# Designing a nanobody against nucleoid-associated protein ENW10_11795

The target is the bacterial nucleoid-associated protein ENW10_11795.

Target sequence: MPVADIDLSALLKQAQALQEQFKRMQEEAASKTVEAQSGGGMVRVTADGSMRIRKIEIDPMLIGANDKAMLEDLIVVAVNDALARAQSLVTEQLGRLGPLAGLKLPGFGD

Starting nanobody, numbered sequentially along the chain: QVQLVESGGGLVQAGGSLRLSCAASGSISNAILVGWYRQAPGKQRELVAAILRSGKIIYADSVKGRFTLSRDNAKNTVYLQMNSLKPEDTAVYYCNVDLGGSYWGQGTQVTVSS

Predicted starting complex, target first:
């Protein structure tokens, strides 16, 4: 009587490969950066794929304008854009797991 | 999402004038910053003039006294009047608006012949 053979050794190897790919993806994403700007480039923000802000650069002209509320708003614009770009970086890295993410496990639910 | 369309660029002799327009698809009256930037071939993009939220207008030193920035909130349009144009003003001119997000137009070419 044929019973569906679940090769647990093969499933374990595939799980280990996925875990290793995920670890490499996390390390690679954390080492990559993206940049966003506001105020025509007078505020520049650098973020990485671990969703951390690495640097904020502000043109002295904006400091000299002496408008704290405007500067704060421009920083928010640039930070949010930088984080959105960092999220896109992570999404691209997840796409590199695509062949392994398509693994179907027999008998396990979603 | 705000779309910006620049117009008014072209070829002009030194000493001449041009008026650039930037039409926005929505209200810009509450913008954090509205301005014009330019990029010449092989150079970094630089500020030309900007209207701050306070209503104060700042100009790059290279254009002070020659360029005038204004806006018409009813038309959602920003203008750059460029007088006494010089060959070094040759660049692609971009409109930029910061309004929850940072939005750019496609650019309009200004060429000043000697």
């Amino acid at each position: 009587m044929p019973v569906a053979d679940i090769d647990l050794s093969a499933l374990l190897k595939q799980a280990q490969a996925l875990q290793e790919q995920f670890k490499r993806m996390q390390e690679e994403a954390a080492s990559k950066t993206v940049e966003a700007q506001s105020g025509g480039g007078m505020v520049r923000v650098t973020a990485d794929g671990s969703m951390r802000i690495r640097k904020i650069e502000i043109d002295p002209m904006l400091i000299g304008a002496n408008d704290k509320a405007m500067l704060e708003d421009l920083i928010v614009v640039a930070v949010n854009d930088a984080l959105a770009r960092a999220q896109s970086l992570v999404t691209e890295q997840l796409g590199r797991l695509g062949p392994l993410a398509g693994l179907k496990l027999p008998g396990f639910g979603d | 999402q705000v779309q910006l369309v620049e117009s008014g660029g072209g070829l002009v002799q030194a000493g001449g004038s041009l008026r650039l327009s930037c039409a926005a698809s929505g209200s810009i009256s509450n913008a954090i910053l509205v301005g014009w930037y330019r990029q010449a071939p092989g150079k970094q993009r630089e500020l030309v003039a900007a209207i701050l939220r306070s209503g104060k207008i700042i100009y790059a030193d290279s254009v002070k006294g020659r360029f005038t920035l204004s806006r018409d909130n009813a038309k959602n349009t920003v203008y750059l009047q460029m007088n006494s144009l010089k060959p070094e003003d040759t660049a692609v001119y971009y409109c930029n608006v910061d309004l929850g997000g940072s939005y750019w137009g496609q650019g309009t070419q200004v060429t000043v012949s000697s």

Every structure, gain, loss and tie described here is computed rather than measured.

## Round 1: S54H

Q: Following S54H in CDR2, how does the binder compare with the parent sequence, here the starting design?

A: It is predicted to bind far worse. The binder's S54 only grazes the target's D67, and with histidine there the complex cannot be modelled reliably. A ring may be too bulky for this spot, and serine stays.

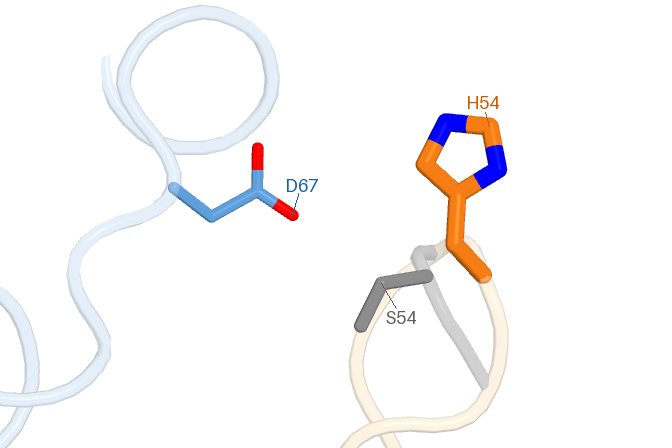
S54H beside target D67, with the old side chain in gray, the new one in orange and the target in blue. The close-ups each come from a single predicted structure, whose polar contacts are dashed; the description keeps to bonds found in a majority of the models.

## Round 2: N96T

Q: What is the net effect on binding when the parent sequence takes N96T in CDR3?

A: A predicted loss. The binder's N96 hydrogen-bonds to the backbone of target G40, whereas the threonine variant has no dependable placement. Threonine is also polar, but its shorter, branched side chain probably cannot reach the same partner. The change is dropped.

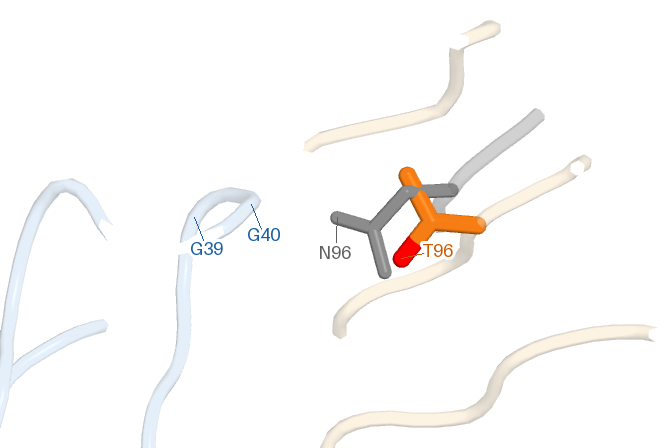
N96T with target residues G39 and G40.

## Round 3: I58W

Q: Does I58W in CDR2 weaken or strengthen the binder's grip?

A: It weakens the modelled grip. The binder's I58 only brushes target M61, while tryptophan rests against it. That added contact does not explain the loss, but it shows that touching more of the target need not improve a design. Isoleucine is retained.

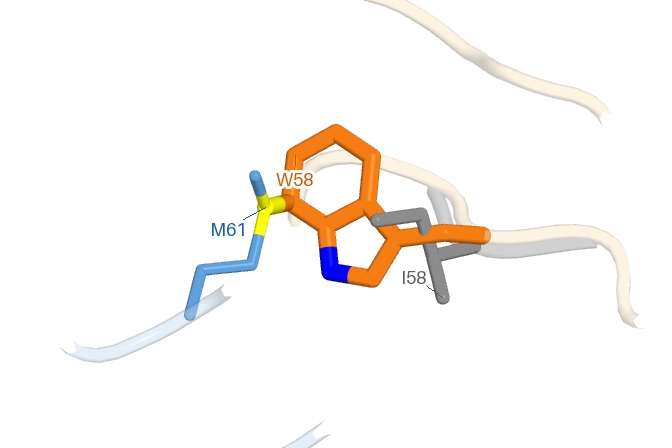
I58W with target residue M61.

## Round 4: S54Y

Q: Is S54Y an improvement or a regression over the parent sequence?

A: A large regression in predicted binding. Serine's light touch on target D67 gives way to an uncertain binding arrangement. Both histidine and tyrosine fare badly here, which suggests little room for a ring, and S54 remains.

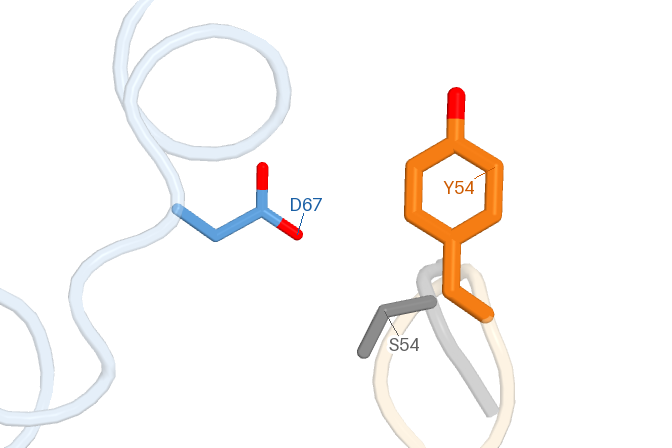
S54Y with target residue D67.

## Round 5: G101S

Q: With G101S in CDR3, how does binding compare with that of the parent sequence?

A: It is expected to be comparable. Glycine and serine both lie at the very edge of contact with target V77, so the added hydroxyl seems to find little to do. The change is not kept.

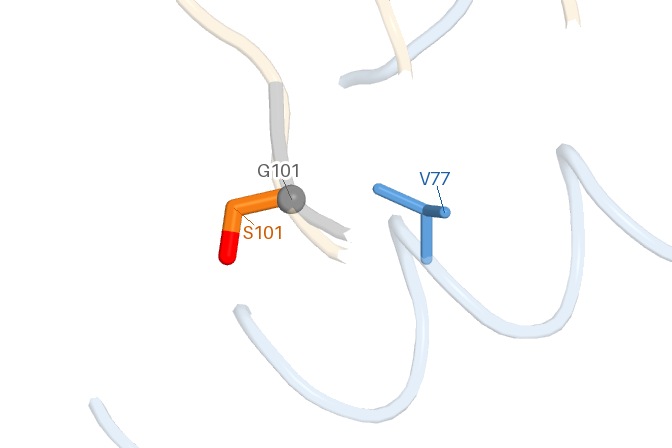
G101S with target residue V77.

## Round 6: L52W

Q: What does L52W in CDR2 do to binding overall?

A: It brings a computed loss. The binder's L52 sits against M70 in a target helix, and the tryptophan variant cannot be positioned with confidence. Although still hydrophobic, the large indole probably crowds this surface. The parent sequence stands.

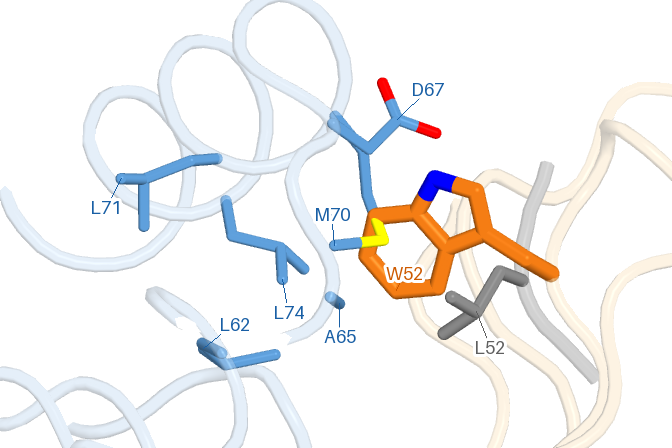
L52W laid onto the earlier design's pose, with target residues L62, A65, D67, M70, L71 and L74.

## Round 7: D98M

Q: Does D98M in CDR3 loosen or tighten the hold on the target?

A: It is predicted to loosen it greatly. The binder's D98 lies against target S38 and L74 and hydrogen-bonds to the backbone of target G39. With methionine, no convincing complex emerges, plausibly because its side chain cannot replace that hydrogen bond. The change is discarded.

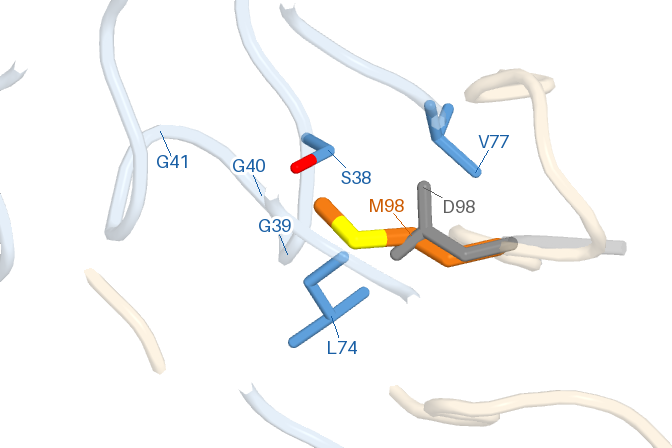
D98M laid onto the earlier design's pose, with target residues S38 to G41, L74 and V77.

## Round 8: D98N

Q: In terms of binding, is D98N a step forward or back?

A: A predicted step forward. Asparagine keeps the hydrogen bond to target G39 and the contact with L74, though it no longer leans on S38. Nearby, the binder's N96 now also nestles against target G40.

Asparagine is about the size of aspartate, but it is neutral and its amide can donate hydrogen bonds. That likely suits a partly buried site between a backbone and a leucine. D98N enters the parent sequence.

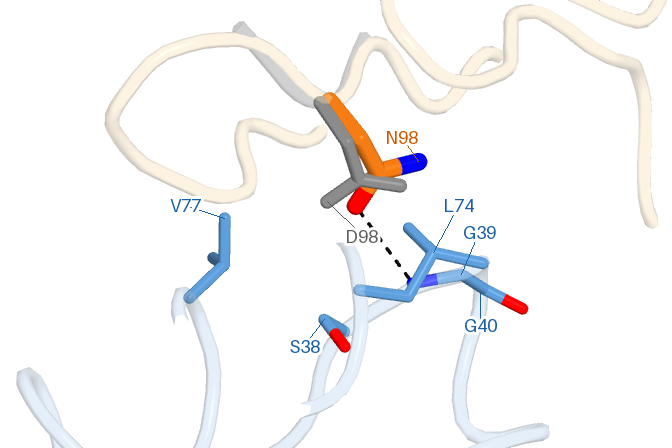
D98N with target residues S38, G39, G40, L74 and V77.

## Round 9: I32V

Q: After I32V in CDR1, how does the binder measure up to the parent sequence?

A: Its computed binding is far worse. The binder's I32 fits against target M70, D73 and L74, and valine leaves the docking in doubt. Valine is only one carbon smaller, so the full reach of isoleucine appears to matter on this helix face. I32 stays.

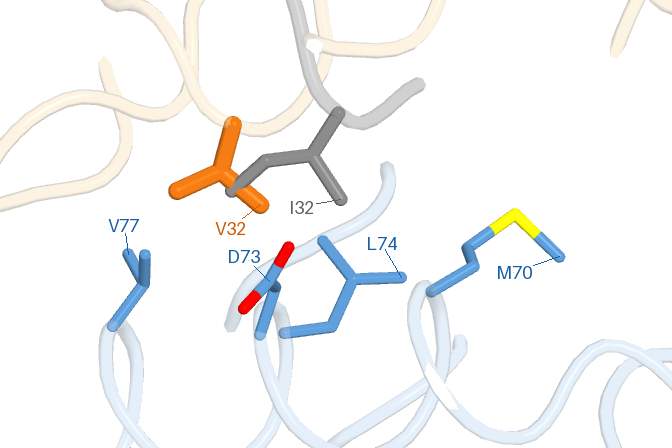
I32V with target residues M70, D73, L74 and V77.

## Round 10: G100M

Q: What is the net effect of G100M in CDR3?

A: Essentially none on predicted binding. Like glycine, methionine scarcely reaches target V77, so its hydrophobic side chain apparently finds nowhere to bury itself. The parent sequence is unchanged.

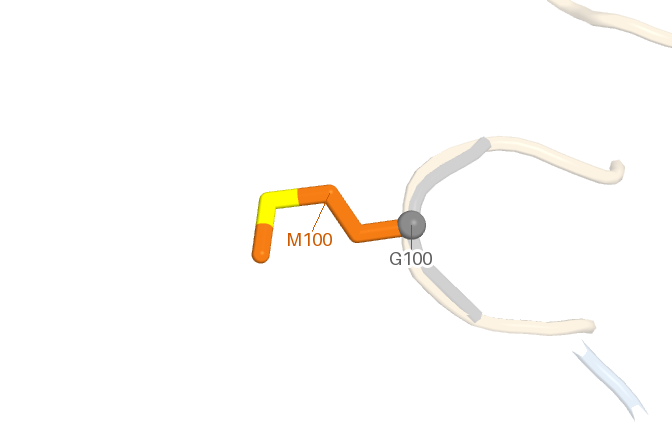
G100M, with no target residue close enough to be drawn.

## Round 11: G100E

Q: Does G100E weaken or strengthen the grip?

A: It strengthens the predicted grip. Glutamate makes only the same glancing contact with target V77 as glycine, so the contacts do not explain the gain. Since methionine makes no difference here, charge may matter more than simply having a side chain. G100E joins D98N in the parent sequence.

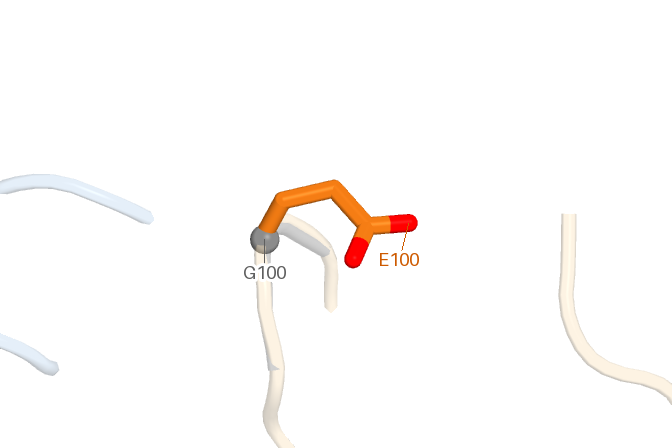
G100E, with no target residue near enough to show.

## Round 12: G101R

Q: Is G101R an improvement or a regression?

A: Neither, as its modelled binding is on par with that of the parent sequence. Arginine skims target V77 just as glycine does. Both a small polar residue and a long charged one are tolerated, suggesting a position outside the core interface. Glycine stays.

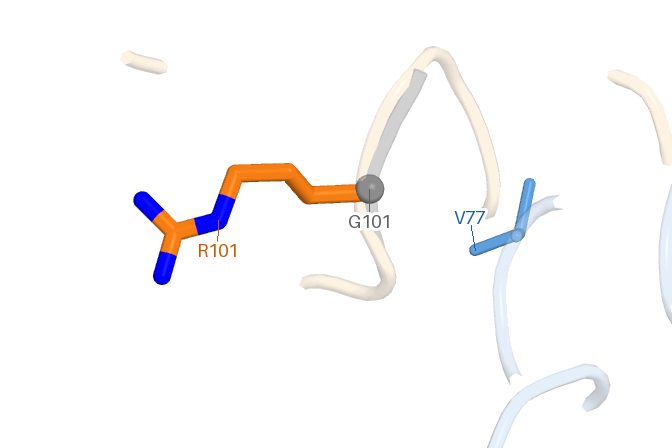
G101R with target residue V77.

## Round 13: L52A

Q: Following L52A, how does the binder compare with the parent sequence?

A: It is predicted to bind better. Alanine still meets target M70, and other contacts rearrange. The binder's L33 trades target G39 for M70, its Y37 picks up contact with target G39, and its S54 gains a hydrogen bond to target D67.

Alanine outperforms leucine, which earlier outperforms tryptophan, so less bulk here probably lets the neighbouring residues settle closer. L52A is carried forward.

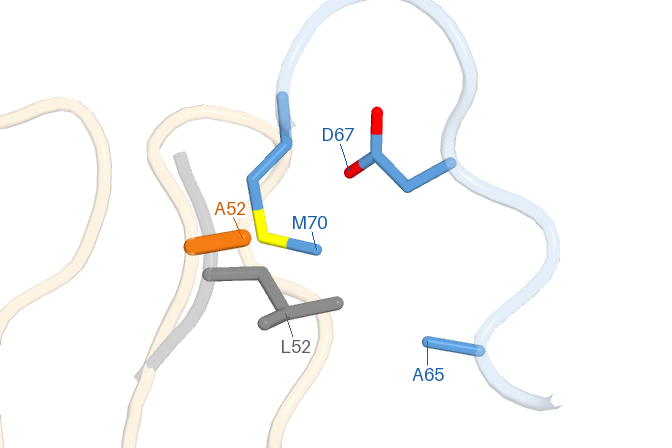
L52A with target residues A65, D67 and M70.

## Round 14: K56M

Q: What is the net result for binding of K56M in CDR2?

A: No appreciable effect is predicted. The binder's K56 hydrogen-bonds to the backbone of target A65, while methionine instead lies along target A65, D67 and M70. The new packing may roughly repay the lost bond. Lysine is retained.

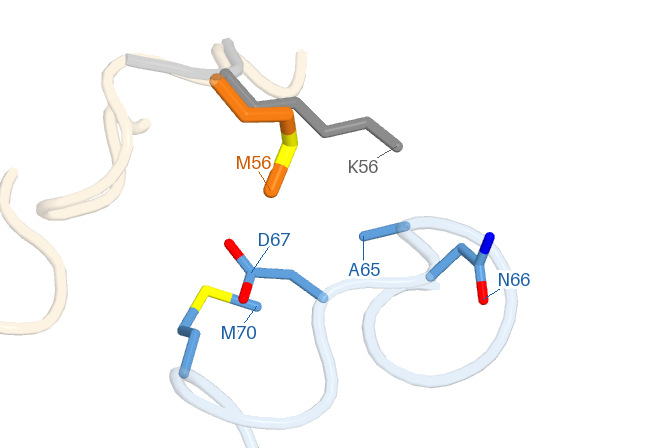
K56M with target residues A65, N66, D67 and M70.

## Round 15: K56F

Q: Does K56F loosen or tighten the binder's hold?

A: Neither, with the computed hold about the same. Phenylalanine replaces the hydrogen bond to target A65 with packing against that residue. As with methionine, this looks like an even trade, and the change is not adopted.

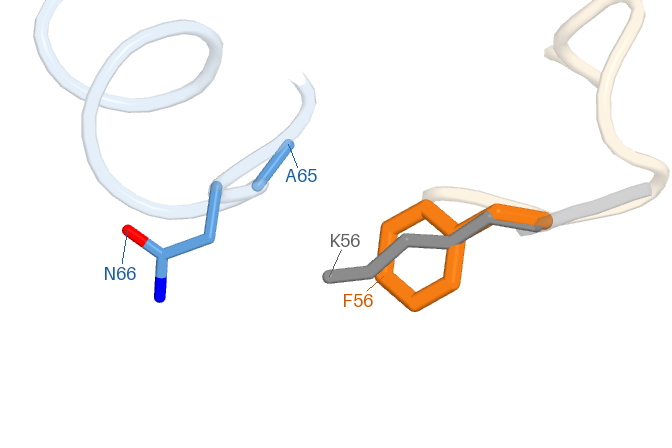
K56F with target residues A65 and N66.

## Round 16: N96L

Q: Is N96L an advance or a setback relative to the parent sequence?

A: A large setback in predicted binding. Leucine presses against target G39 but gives up the hydrogen bond to G40. The binder's L33 also shifts from target M70 back to G39, and its Y37 loses packing with target G39 and M42. Taken with N96T, this suggests that the position needs both the reach and the polarity of asparagine, which stays.

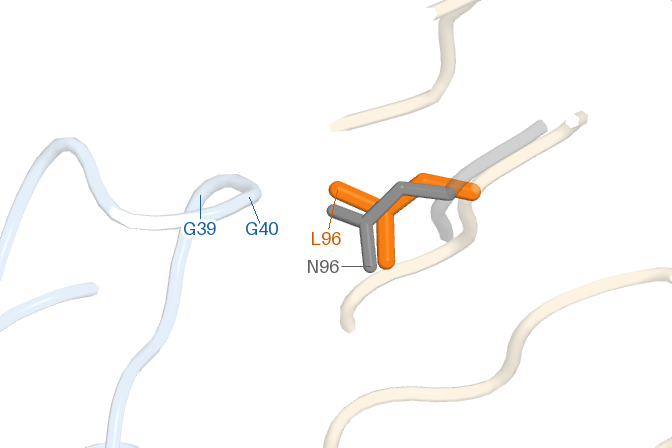
N96L with target residues G39 and G40.

## The resulting design

The best design carries L52A, D98N and G100E. It is predicted to bind far better than the starting nanobody, and its interface is modelled with confidence.

Final sequence: QVQLVESGGGLVQAGGSLRLSCAASGSISNAILVGWYRQAPGKQRELVAAIARSGKIIYADSVKGRFTLSRDNAKNTVYLQMNSLKPEDTAVYYCNVNLEGSYWGQGTQVTVSS

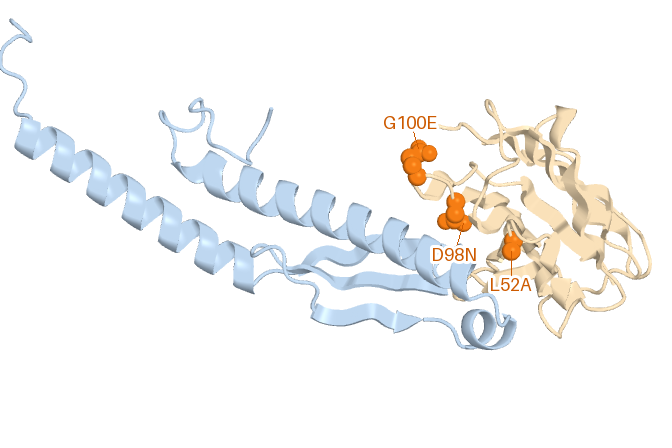
The whole final complex, with the target in pale blue, the binder in pale orange and the side chains that differ from the start as orange spheres.

## What this target wants from a binder

At the target's glycine-rich loop, the predictions favor neutral amides that hydrogen-bond to backbone: binder N96 to target G40, and binder N98 to target G39. Along the target helix bearing M70 and L74, they favor a full-length isoleucine at binder position 32 and small residues at 52 and 54, with S54 bonding to target D67.

Other binder residues support the modelled interface, though no round varies them. L33 covers target M70 and L74, and R53 forms a salt bridge with target D73. From the framework, Y37 and W104 meet the target's glycine loop, and L47 meets target M42 and M61.

The binder's edges are more forgiving. Position 56 accepts methionine or phenylalanine, 101 accepts serine or arginine, and 100 favors glutamate for reasons the contacts leave open. The predictions argue against rings at 54, tryptophan at 52 or 58, shortening I32, threonine at 96, and hydrophobic replacements at 96 or 98.